# Tuning a nanobody against a twin-arginine translocation signal domain-containing protein

The surface this nanobody covers is a stretch of beta strands bordered by glycine-rich loops. It offers acidic side chains, small polar groups and exposed backbone for hydrogen bonding, along with a few hydrophobic side chains. It belongs to our target, a twin-arginine translocation signal domain-containing protein, whose sequence here may represent a single domain.

Target sequence: MKRREFLKKASTVATIGGVVATAGCIGGGGGLEIQSHRASSGMFGGLEIVGTAKNTSSRTLSYAQVEAVFYDSRGTQLESGFDNINNLGAGRTWEFSIPYLGFDESRVHSYEVFAR

Starting nanobody: QVQLVESGGGLVQAGGSLRLSCAASGFTISTFHAYWYRQAPGKEREWVAAISKNGIYTRYADSVKGRFTISRDNAKNTVYLQMNSLKPEDTAVYYCNVLRRRPSDPDISYWGQGTQVTVSA

Modelled complex:
């Protein structure tokens, strides 16, 4: 029970601008698997987590979600965000994009992503 | 051809309201996050409001919280800024901006030409 949630929470941790070693655990039993993620920042916008998630099941997911939780350098949790999609077909890949909309973007040190 | 066109600006008395529209043509806005910025004469452009591509997340600059509301109608390919309780300090050119960041490809961003909002005392 809590072990699966812990493994999901620990499976994708990244520092801003860095490469993240993904744990060997796959996202929860819903069939949504996060396959890539990175922090992005550019002249046109602020901090954003962009990536791909795949429906690895044989069924359409009526609702799929990726949540990003952000932390400062001390591990303090900051604002969180998510992106979602309806009716993601079996075997299909979805591009997600999660902006950080907090005013304290300069404090953001790392993030985790979770398939829901 | 790709365009973002703002409309709805004008002259209004303090305490009044305006609704800005940002209409996209030549591309589908639903895959883009959307933003409003403004620039007063002699000042740097400042961010005003943001809305995520799915419409769920909205954020506002402190100076406009409670007075301005950003929204989107993806079926109409349009983003809106409802501005209530306007103050002379809100006088500026308002710009619409959209952004799509892609995992493996360059970001895509478009800007409108802006619409003037003037708030008289």
């Amino acid at each position: 029970m809590k072990r699966r949630e812990f493994l999901k929470k620990a499976s994708t941790v990244a520092t801003i601008g860095g490469v993240v070693a993904t744990a060997g655990c796959i996202g929860g039993g819903g069939g949504l698997e996060i396959q890539s993620h990175r922090a992005s920042s550019g002249m046109f916008g602020g901090l954003e987590i962009v990536g791909t998630a795949k429906n690895t099941s044989s069924r359409t997911l009526s609702y799929a979600q990726v949540e990003a939780v952000f932390y400062d350098s001390r591990g303090t949790q900051l604002e969180s965000g998510f992106d979602n999609i309806n009716n993601l077909g079996a075997g299909r890949t979805w591009e997600f994009s999660i902006p950080y909309l907090g005013f304290d973007e300069s404090r953001v040190h790392s993030y985790e992503v979770f398939a829901r | 051809q790709v365009q973002l066109v703002e409309s709805g600006g004008g002259l209004v008395q303090a305490g009044g309201s305006l609704r800005l529209s940002c209409a996209a043509s030549g591309f589908t806005i639903s895959t883009f996050h959307a933003y409003w910025y403004r620039q007063a004469p002699g000042k740097e452009r400042e961010w005003v409001a943001a809305i995520s591509k799915n419409g769920i997340y909205t954020r506002y600059a402190d100076s406009v919280k409670g007075r301005f509301t950003i929204s989107r109608d993806n079926a109409k390919n349009t983003v809106y800024l409802q501005m209530n309780s306007l103050k002379p300090e809100d006088t500026a050119v308002y710009y619409c901006n959209v952004l799509r960041r892609r995992p493996s490809d360059p970001d895509i961003s478009y800007w409108g030409q802006g619409t003037q909002v003037t708030v008289s005392a």

All structures and binding outcomes here are computed predictions, with no affinity measurements behind them. Residues are numbered sequentially along each chain, not by an antibody scheme.

At the start, the binder's CDR2 loop lies along the target strand from Gly81 to Asn84. CDR1 meets the target's Glu48, Ser97 and Pro99, while CDR3 reaches from the target's Phe44 across to Arg38 and Glu95. Each variant carries one mutation in the binder and is compared with the parent sequence, the best design up to that point.

## The Phe82 strand and the Glu48 patch

We begin in CDR2 with Tyr57 to Gln. The tyrosine rests against the target's Gly81, Phe82 and Leu101 and hydrogen bonds to the Phe82 backbone. The variant is predicted to bind the target far better, and it becomes the parent sequence.

Glutamine keeps these contacts except the one with Leu101. The binder's Arg59 now meets the target's Phe103, and the salt bridge to the target's Glu95 passes from binder Arg100 to Arg102. A slimmer, more flexible side chain may let the whole binder settle more comfortably.

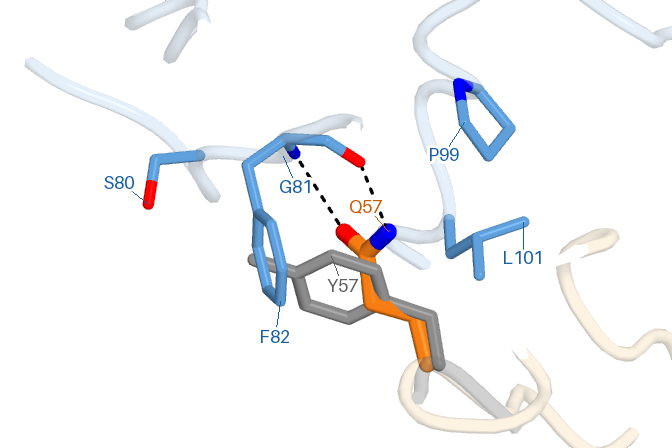
Tyr57 to Gln, with the old side chain in gray, the new one in orange, and target residues including Gly81, Phe82 and Leu101 in blue. Throughout, dashed lines are the polar contacts of just the one model drawn; the text follows the consensus of the predictions, so the two can differ.

In CDR1, His33 to Leu replaces a residue that hydrogen bonds to the target's Glu48 and Ser97 and leans on Pro99. With this mutation, the target is expected to find the binder a looser partner, so His33 stays. Leucine touches Glu48 and Pro99 but can make neither hydrogen bond, and binder Arg102 loses its backbone bond to the target's Arg38. This spot probably needs a polar partner as well as a filler.

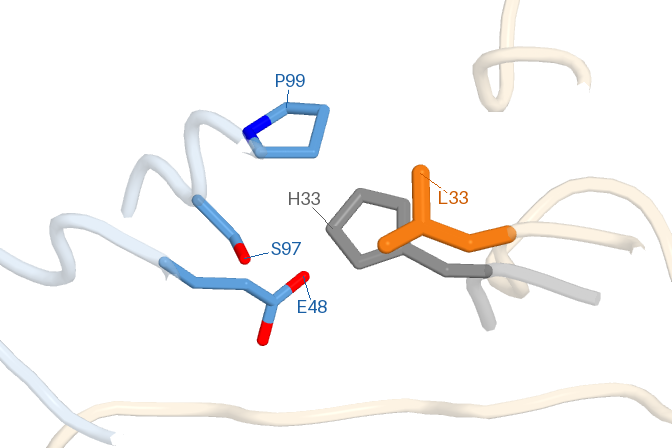
His33 to Leu, with target Glu48, Ser97 and Pro99.

## The CDR3 and CDR2 contact surfaces

Arg102 to Phe changes a CDR3 residue that forms a salt bridge with the target's Glu95 and uses its backbone to hydrogen bond to Arg38. The prediction flags this as a possible neutral change for affinity, and the parent is kept. Phenylalanine gives up the salt bridge but preserves the backbone bond, suggesting that a positive charge is dispensable here.

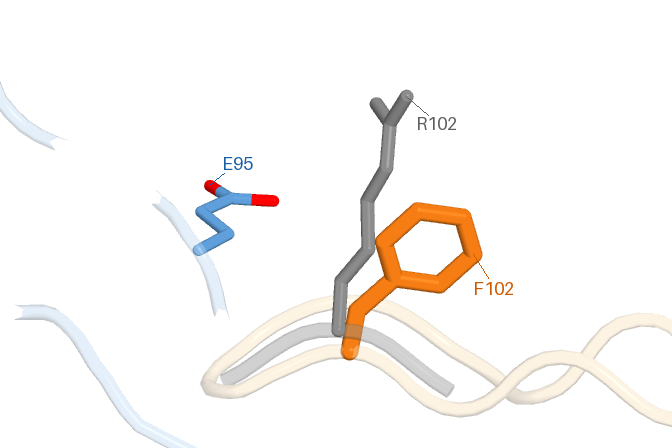
Arg102 to Phe, with target Glu95.

Next door is Arg101 to Met. This arginine lies against the target's Ser40, Ser41 and Glu48, hydrogen bonds to Ser40 and the Gly46 backbone, and pairs its charge with Glu48. According to the prediction, the variant binds far worse than the parent sequence, and it is dropped. The modelled complex has no reliable arrangement from which to read new contacts. Methionine offers length but none of arginine's hydrogen bond donors, which this oxygen-rich site likely requires.

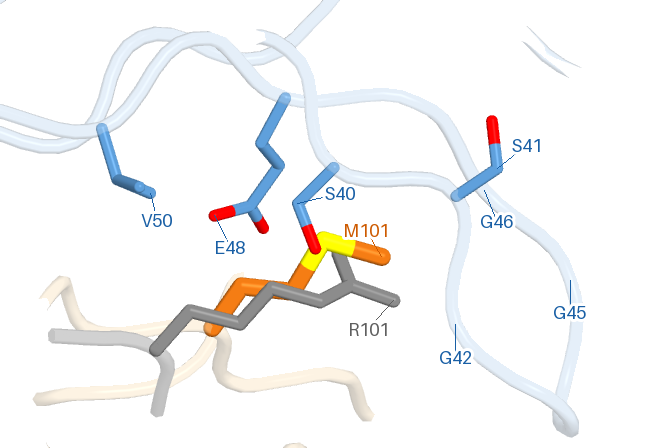
Arg101 to Met, with target residues including Ser40, Ser41, Gly46 and Glu48.

Back in CDR2, Ile56 to Tyr alters a side chain whose only partner is the target's Phe82. The variant's computed affinity appears about the same as the parent's, and Ile56 remains. Tyrosine also sits against Phe82 and finds nothing more, so the position seems to accept a larger group without rewarding it.

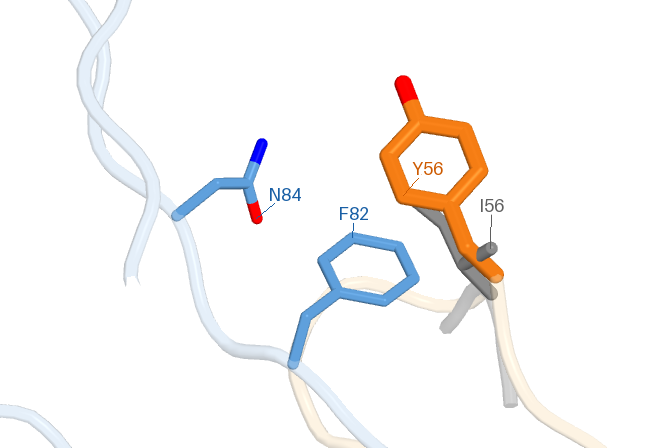
Ile56 to Tyr, with target Phe82 and Asn84.

Asn54 to Tyr, also in CDR2, replaces a small amide that hydrogen bonds to the target's Asn84. This variant is predicted to bind far worse and is set aside. Its placement on the target becomes uncertain. A bulky ring probably cannot reproduce the short-range pairing of two amides.

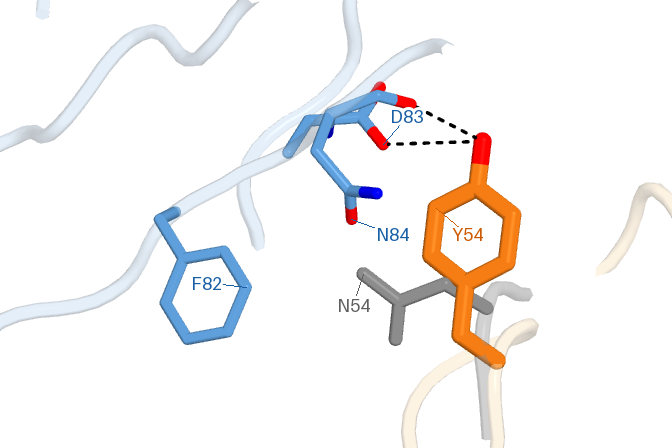
Asn54 to Tyr, with target Phe82, Asp83 and Asn84.

Arg102 to Ile returns to the CDR3 arginine that contacts the target's Arg38 and Glu95. With isoleucine here, the modelled binder is a looser partner, and the parent stands. The new residue only grazes Glu95, and both it and binder Pro103 lose their backbone bonds to Arg38. Since phenylalanine is tolerated, lost charge is an unlikely explanation. Isoleucine branches next to the backbone, which may disturb the loop's shape.

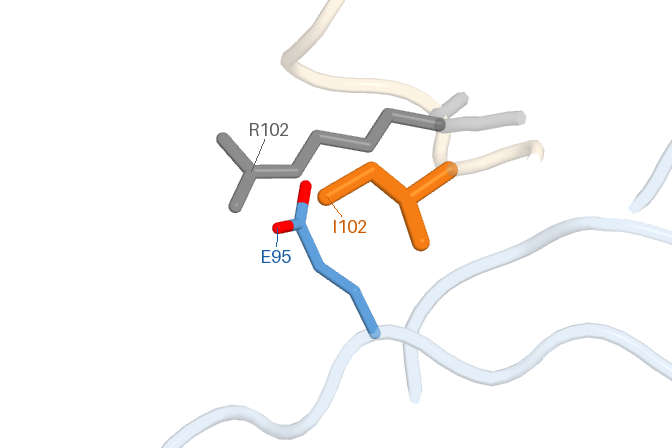
Arg102 to Ile, with target Glu95.

Gln57 to Phe exchanges the CDR2 glutamine that covers the target's Gly81 and Phe82 and hydrogen bonds to the Phe82 backbone. The calculation flags a possible affinity loss, so Gln57 is retained. Phenylalanine covers the same two residues, but the hydrogen bond disappears. Tyrosine makes that bond and still trails glutamine, so the bulk of a ring may also be a drawback.

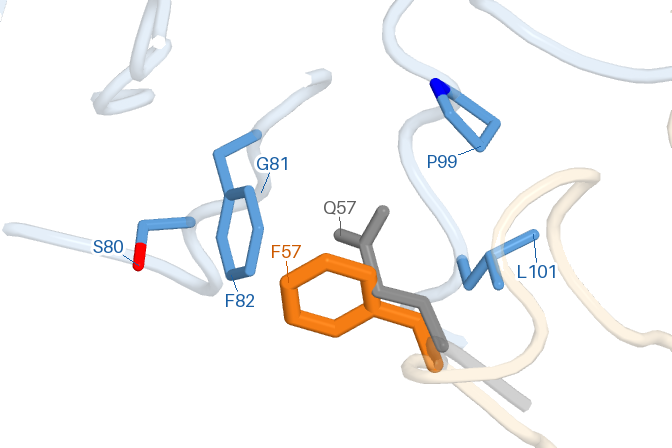
Gln57 to Phe, with target residues including Gly81 and Phe82.

## CDR3 between the Phe44 loop and Glu95

Asn97 to Trp sits at the base of CDR3, where the asparagine has no consistent contact with the target. According to the prediction, the variant binds better than the parent sequence, and Trp97 is carried forward. The tryptophan reaches the target's Phe44. Its broad ring likely buries hydrophobic surface that the short asparagine leaves uncovered.

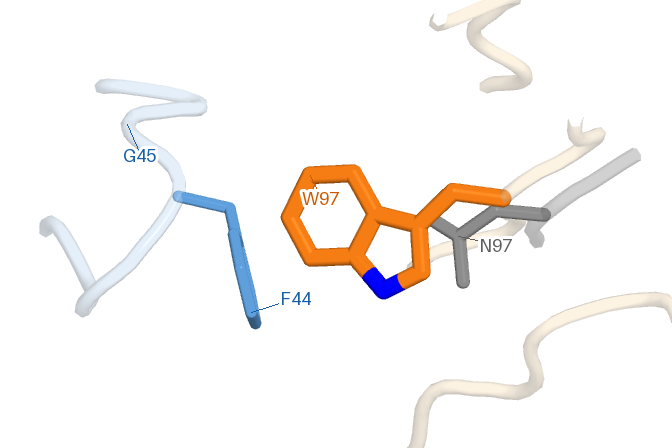
Asn97 to Trp, with target Phe44 and Gly45.

In this new background, Arg102 to Leu again replaces the residue bonded to the target's Arg38 and Glu95. Predicted affinity seems about the same, and the parent is unchanged. Leucine makes only faint contact with either partner, though binder Pro103 keeps its bond to Arg38. Leucine branches farther from the backbone than isoleucine, which could explain why it is better tolerated, although the two are tested in different parents.

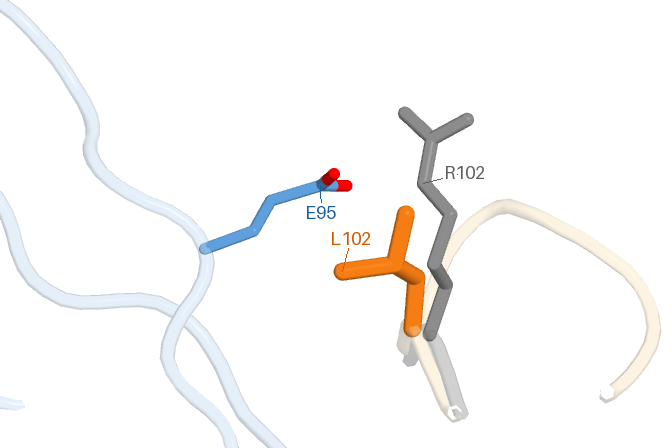
Arg102 to Leu, with target Glu95.

Arg102 to His starts from the same salt bridge to the target's Glu95 and backbone bond to Arg38. The variant is predicted to bind better, and it becomes the parent sequence.

Histidine preserves the backbone bond and hydrogen bonds to Glu95. Farther away, binder Tyr35 and Ala50 meet the target's Leu101, and binder Trp47 meets the target's Gly102. Meanwhile, the target's Glu48 loses its hydrogen bond with binder His33 and its salt bridge with binder Arg101. A compact polar ring may suit Glu95 while allowing closer packing elsewhere, but these effects cannot be separated.

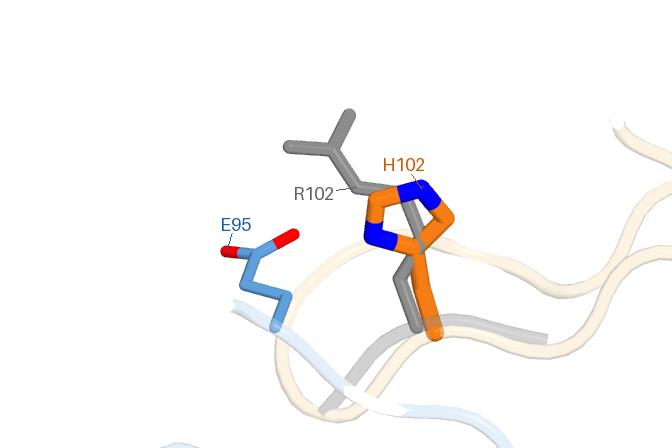
Arg102 to His, with target Glu95.

Asp105 to Arg reverses the charge of a CDR3 residue with no lasting target contact. The target is expected to find this an essentially unchanged partner, and Asp105 stays. The arginine forms a salt bridge with the target's Glu95, while binder Arg59 loses one with the target's Asp104. The two changes may cancel, a reminder to inspect the whole interface before valuing a new ion pair.

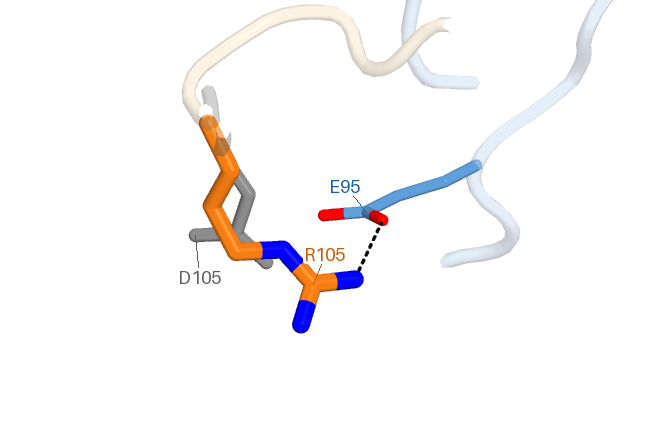
Asp105 to Arg, with target Glu95.

## The CDR2 face and the Ser40 to Glu48 stretch

Gln57 to Tyr puts the starting residue back in place of a glutamine that touches the target's Phe82 and hydrogen bonds to its backbone. The prediction flags a possible large affinity loss, and the variant is discarded. No dependable binding mode emerges, even though tyrosine makes clear contacts in the starting design. The interface that now includes Trp97 and His102 may leave less room for a ring here.

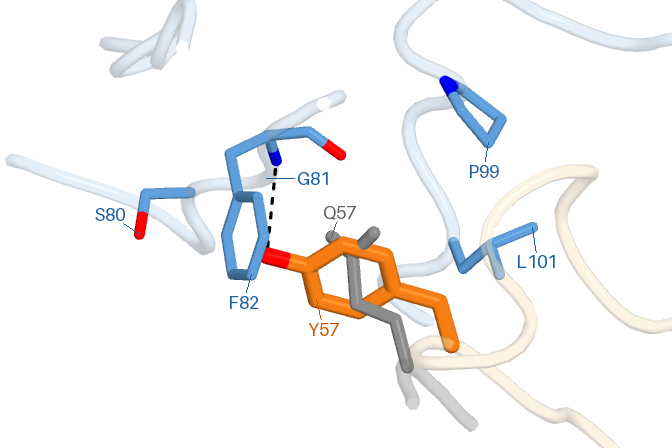
Gln57 to Tyr, with target residues including Gly81, Phe82 and Leu101.

Asn54 to Asp changes the charge, but hardly the shape, of the CDR2 amide bonded to the target's Asn84. According to the prediction, the variant binds worse than the parent sequence, so Asn54 is kept. Aspartate merely brushes the target's Phe82 and Asn84. It lacks the amide's hydrogen bond donor and brings negative charge near the target's Asp83. Taken with the tyrosine result, this suggests that both size and polarity matter.

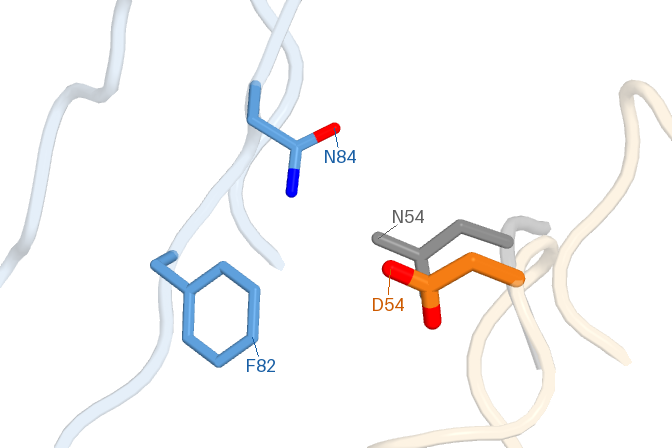
Asn54 to Asp, with target Phe82 and Asn84.

Ala50 to Gly, at the start of CDR2, removes a methyl group that presses against the target's Leu101. The variant's computed affinity appears higher than the parent's, and Gly50 is adopted. Glycine scarcely reaches Leu101, but binder Gln57 regains the target's Gly81 and binder Arg59 forms a salt bridge with the target's Glu79. Binder Tyr35 loses contact with the target's Gly46. The extra room or flexibility may let CDR2 lie closer to the strand.

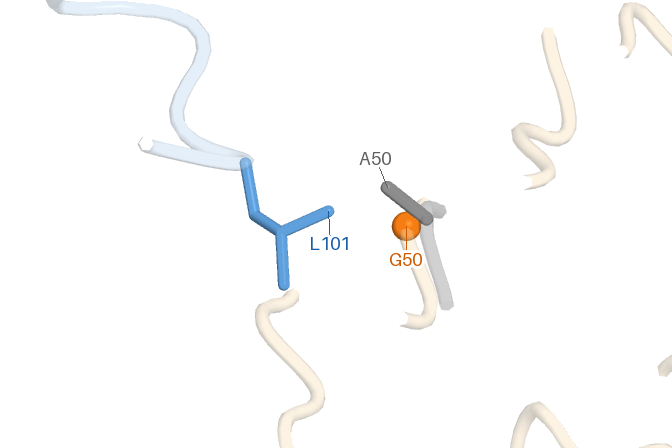
Ala50 to Gly, with target Leu101.

Lys53 to Leu replaces the CDR2 lysine that forms a salt bridge with the target's Asp83. The variant is predicted to bind far worse, and Lys53 remains. The binder no longer has a credible modelled position on the target. Leucine cannot balance an acidic side chain, so the ion pair probably helps hold CDR2 in register.

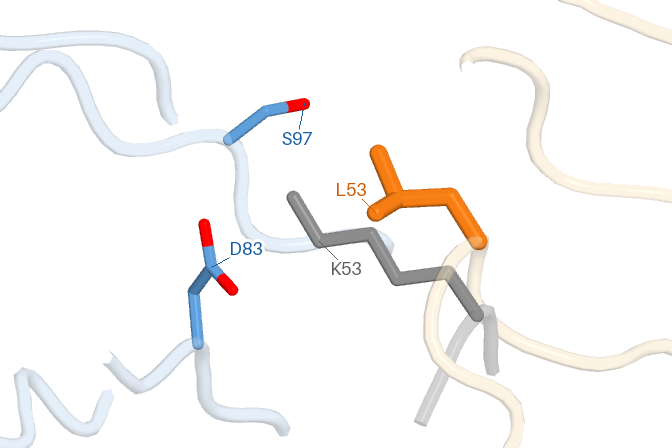
Lys53 to Leu, with target Asp83 and Ser97.

Arg101 to Tyr changes the CDR3 arginine that now lies against the target's Ser40, Ser41 and Glu48 and hydrogen bonds to the backbones of Gly45 and Gly46. The modelled variant is a far looser partner and is not kept. As with methionine, no trustworthy complex forms. The parent lacks the Glu48 salt bridge, so what tyrosine likely fails to replace is arginine's reach and its ability to donate several hydrogen bonds at once.

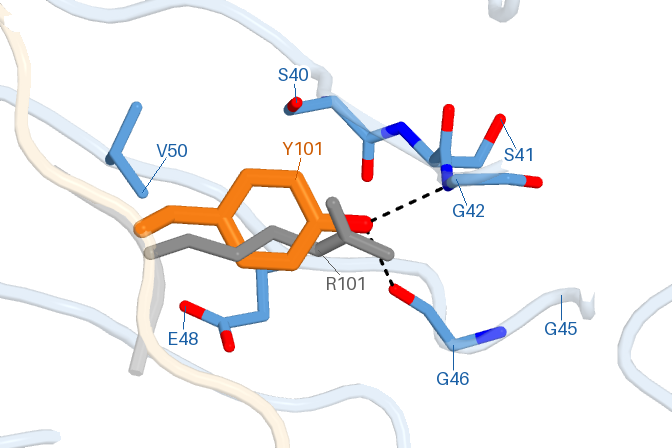
Arg101 to Tyr, with target residues including Ser40, Ser41, Gly45, Gly46 and Glu48.

## The assembled interface

The best design combines Ala50 to Gly, Tyr57 to Gln, Asn97 to Trp and Arg102 to His. It is predicted to bind far better than the starting nanobody, and its interface is modelled with confidence.

Final nanobody: QVQLVESGGGLVQAGGSLRLSCAASGFTISTFHAYWYRQAPGKEREWVAGISKNGIQTRYADSVKGRFTISRDNAKNTVYLQMNSLKPEDTAVYYCWVLRRHPSDPDISYWGQGTQVTVSA

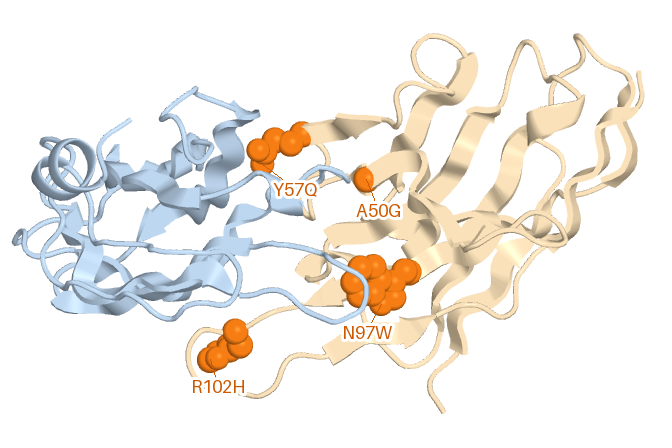
The final complex, with the target in pale blue, the binder in pale orange and the side chains that differ from the start as orange spheres.

The predictions favor a binder with well-matched polar anchors. These are Arg101 donating hydrogen bonds to the target's Gly45 and Gly46 backbone, Lys53 pairing with the target's Asp83, Asn54 bonding to its Asn84, and His33 bonding to its Ser97. A slim, polar Gln57 suits the target's Phe82 backbone, and Gly50 appears to give CDR2 room to settle.

Aromatic bulk is favored at binder position 97, where tryptophan joins the framework's Tyr37, Arg45 and Trp111 around the target's Phe44. Histidine is the best residue tried at binder position 102. Its bond to the target's Glu95 does not persist in the final model, but the backbone bonds from His102 and Pro103 to the target's Arg38 do.

The predictions argue against hydrophobic replacements for the polar anchors, rings at binder positions 54 and 57, negative charge at 54 and isoleucine at 102. A larger side chain at 56 or a positive charge at 105 brings no expected gain.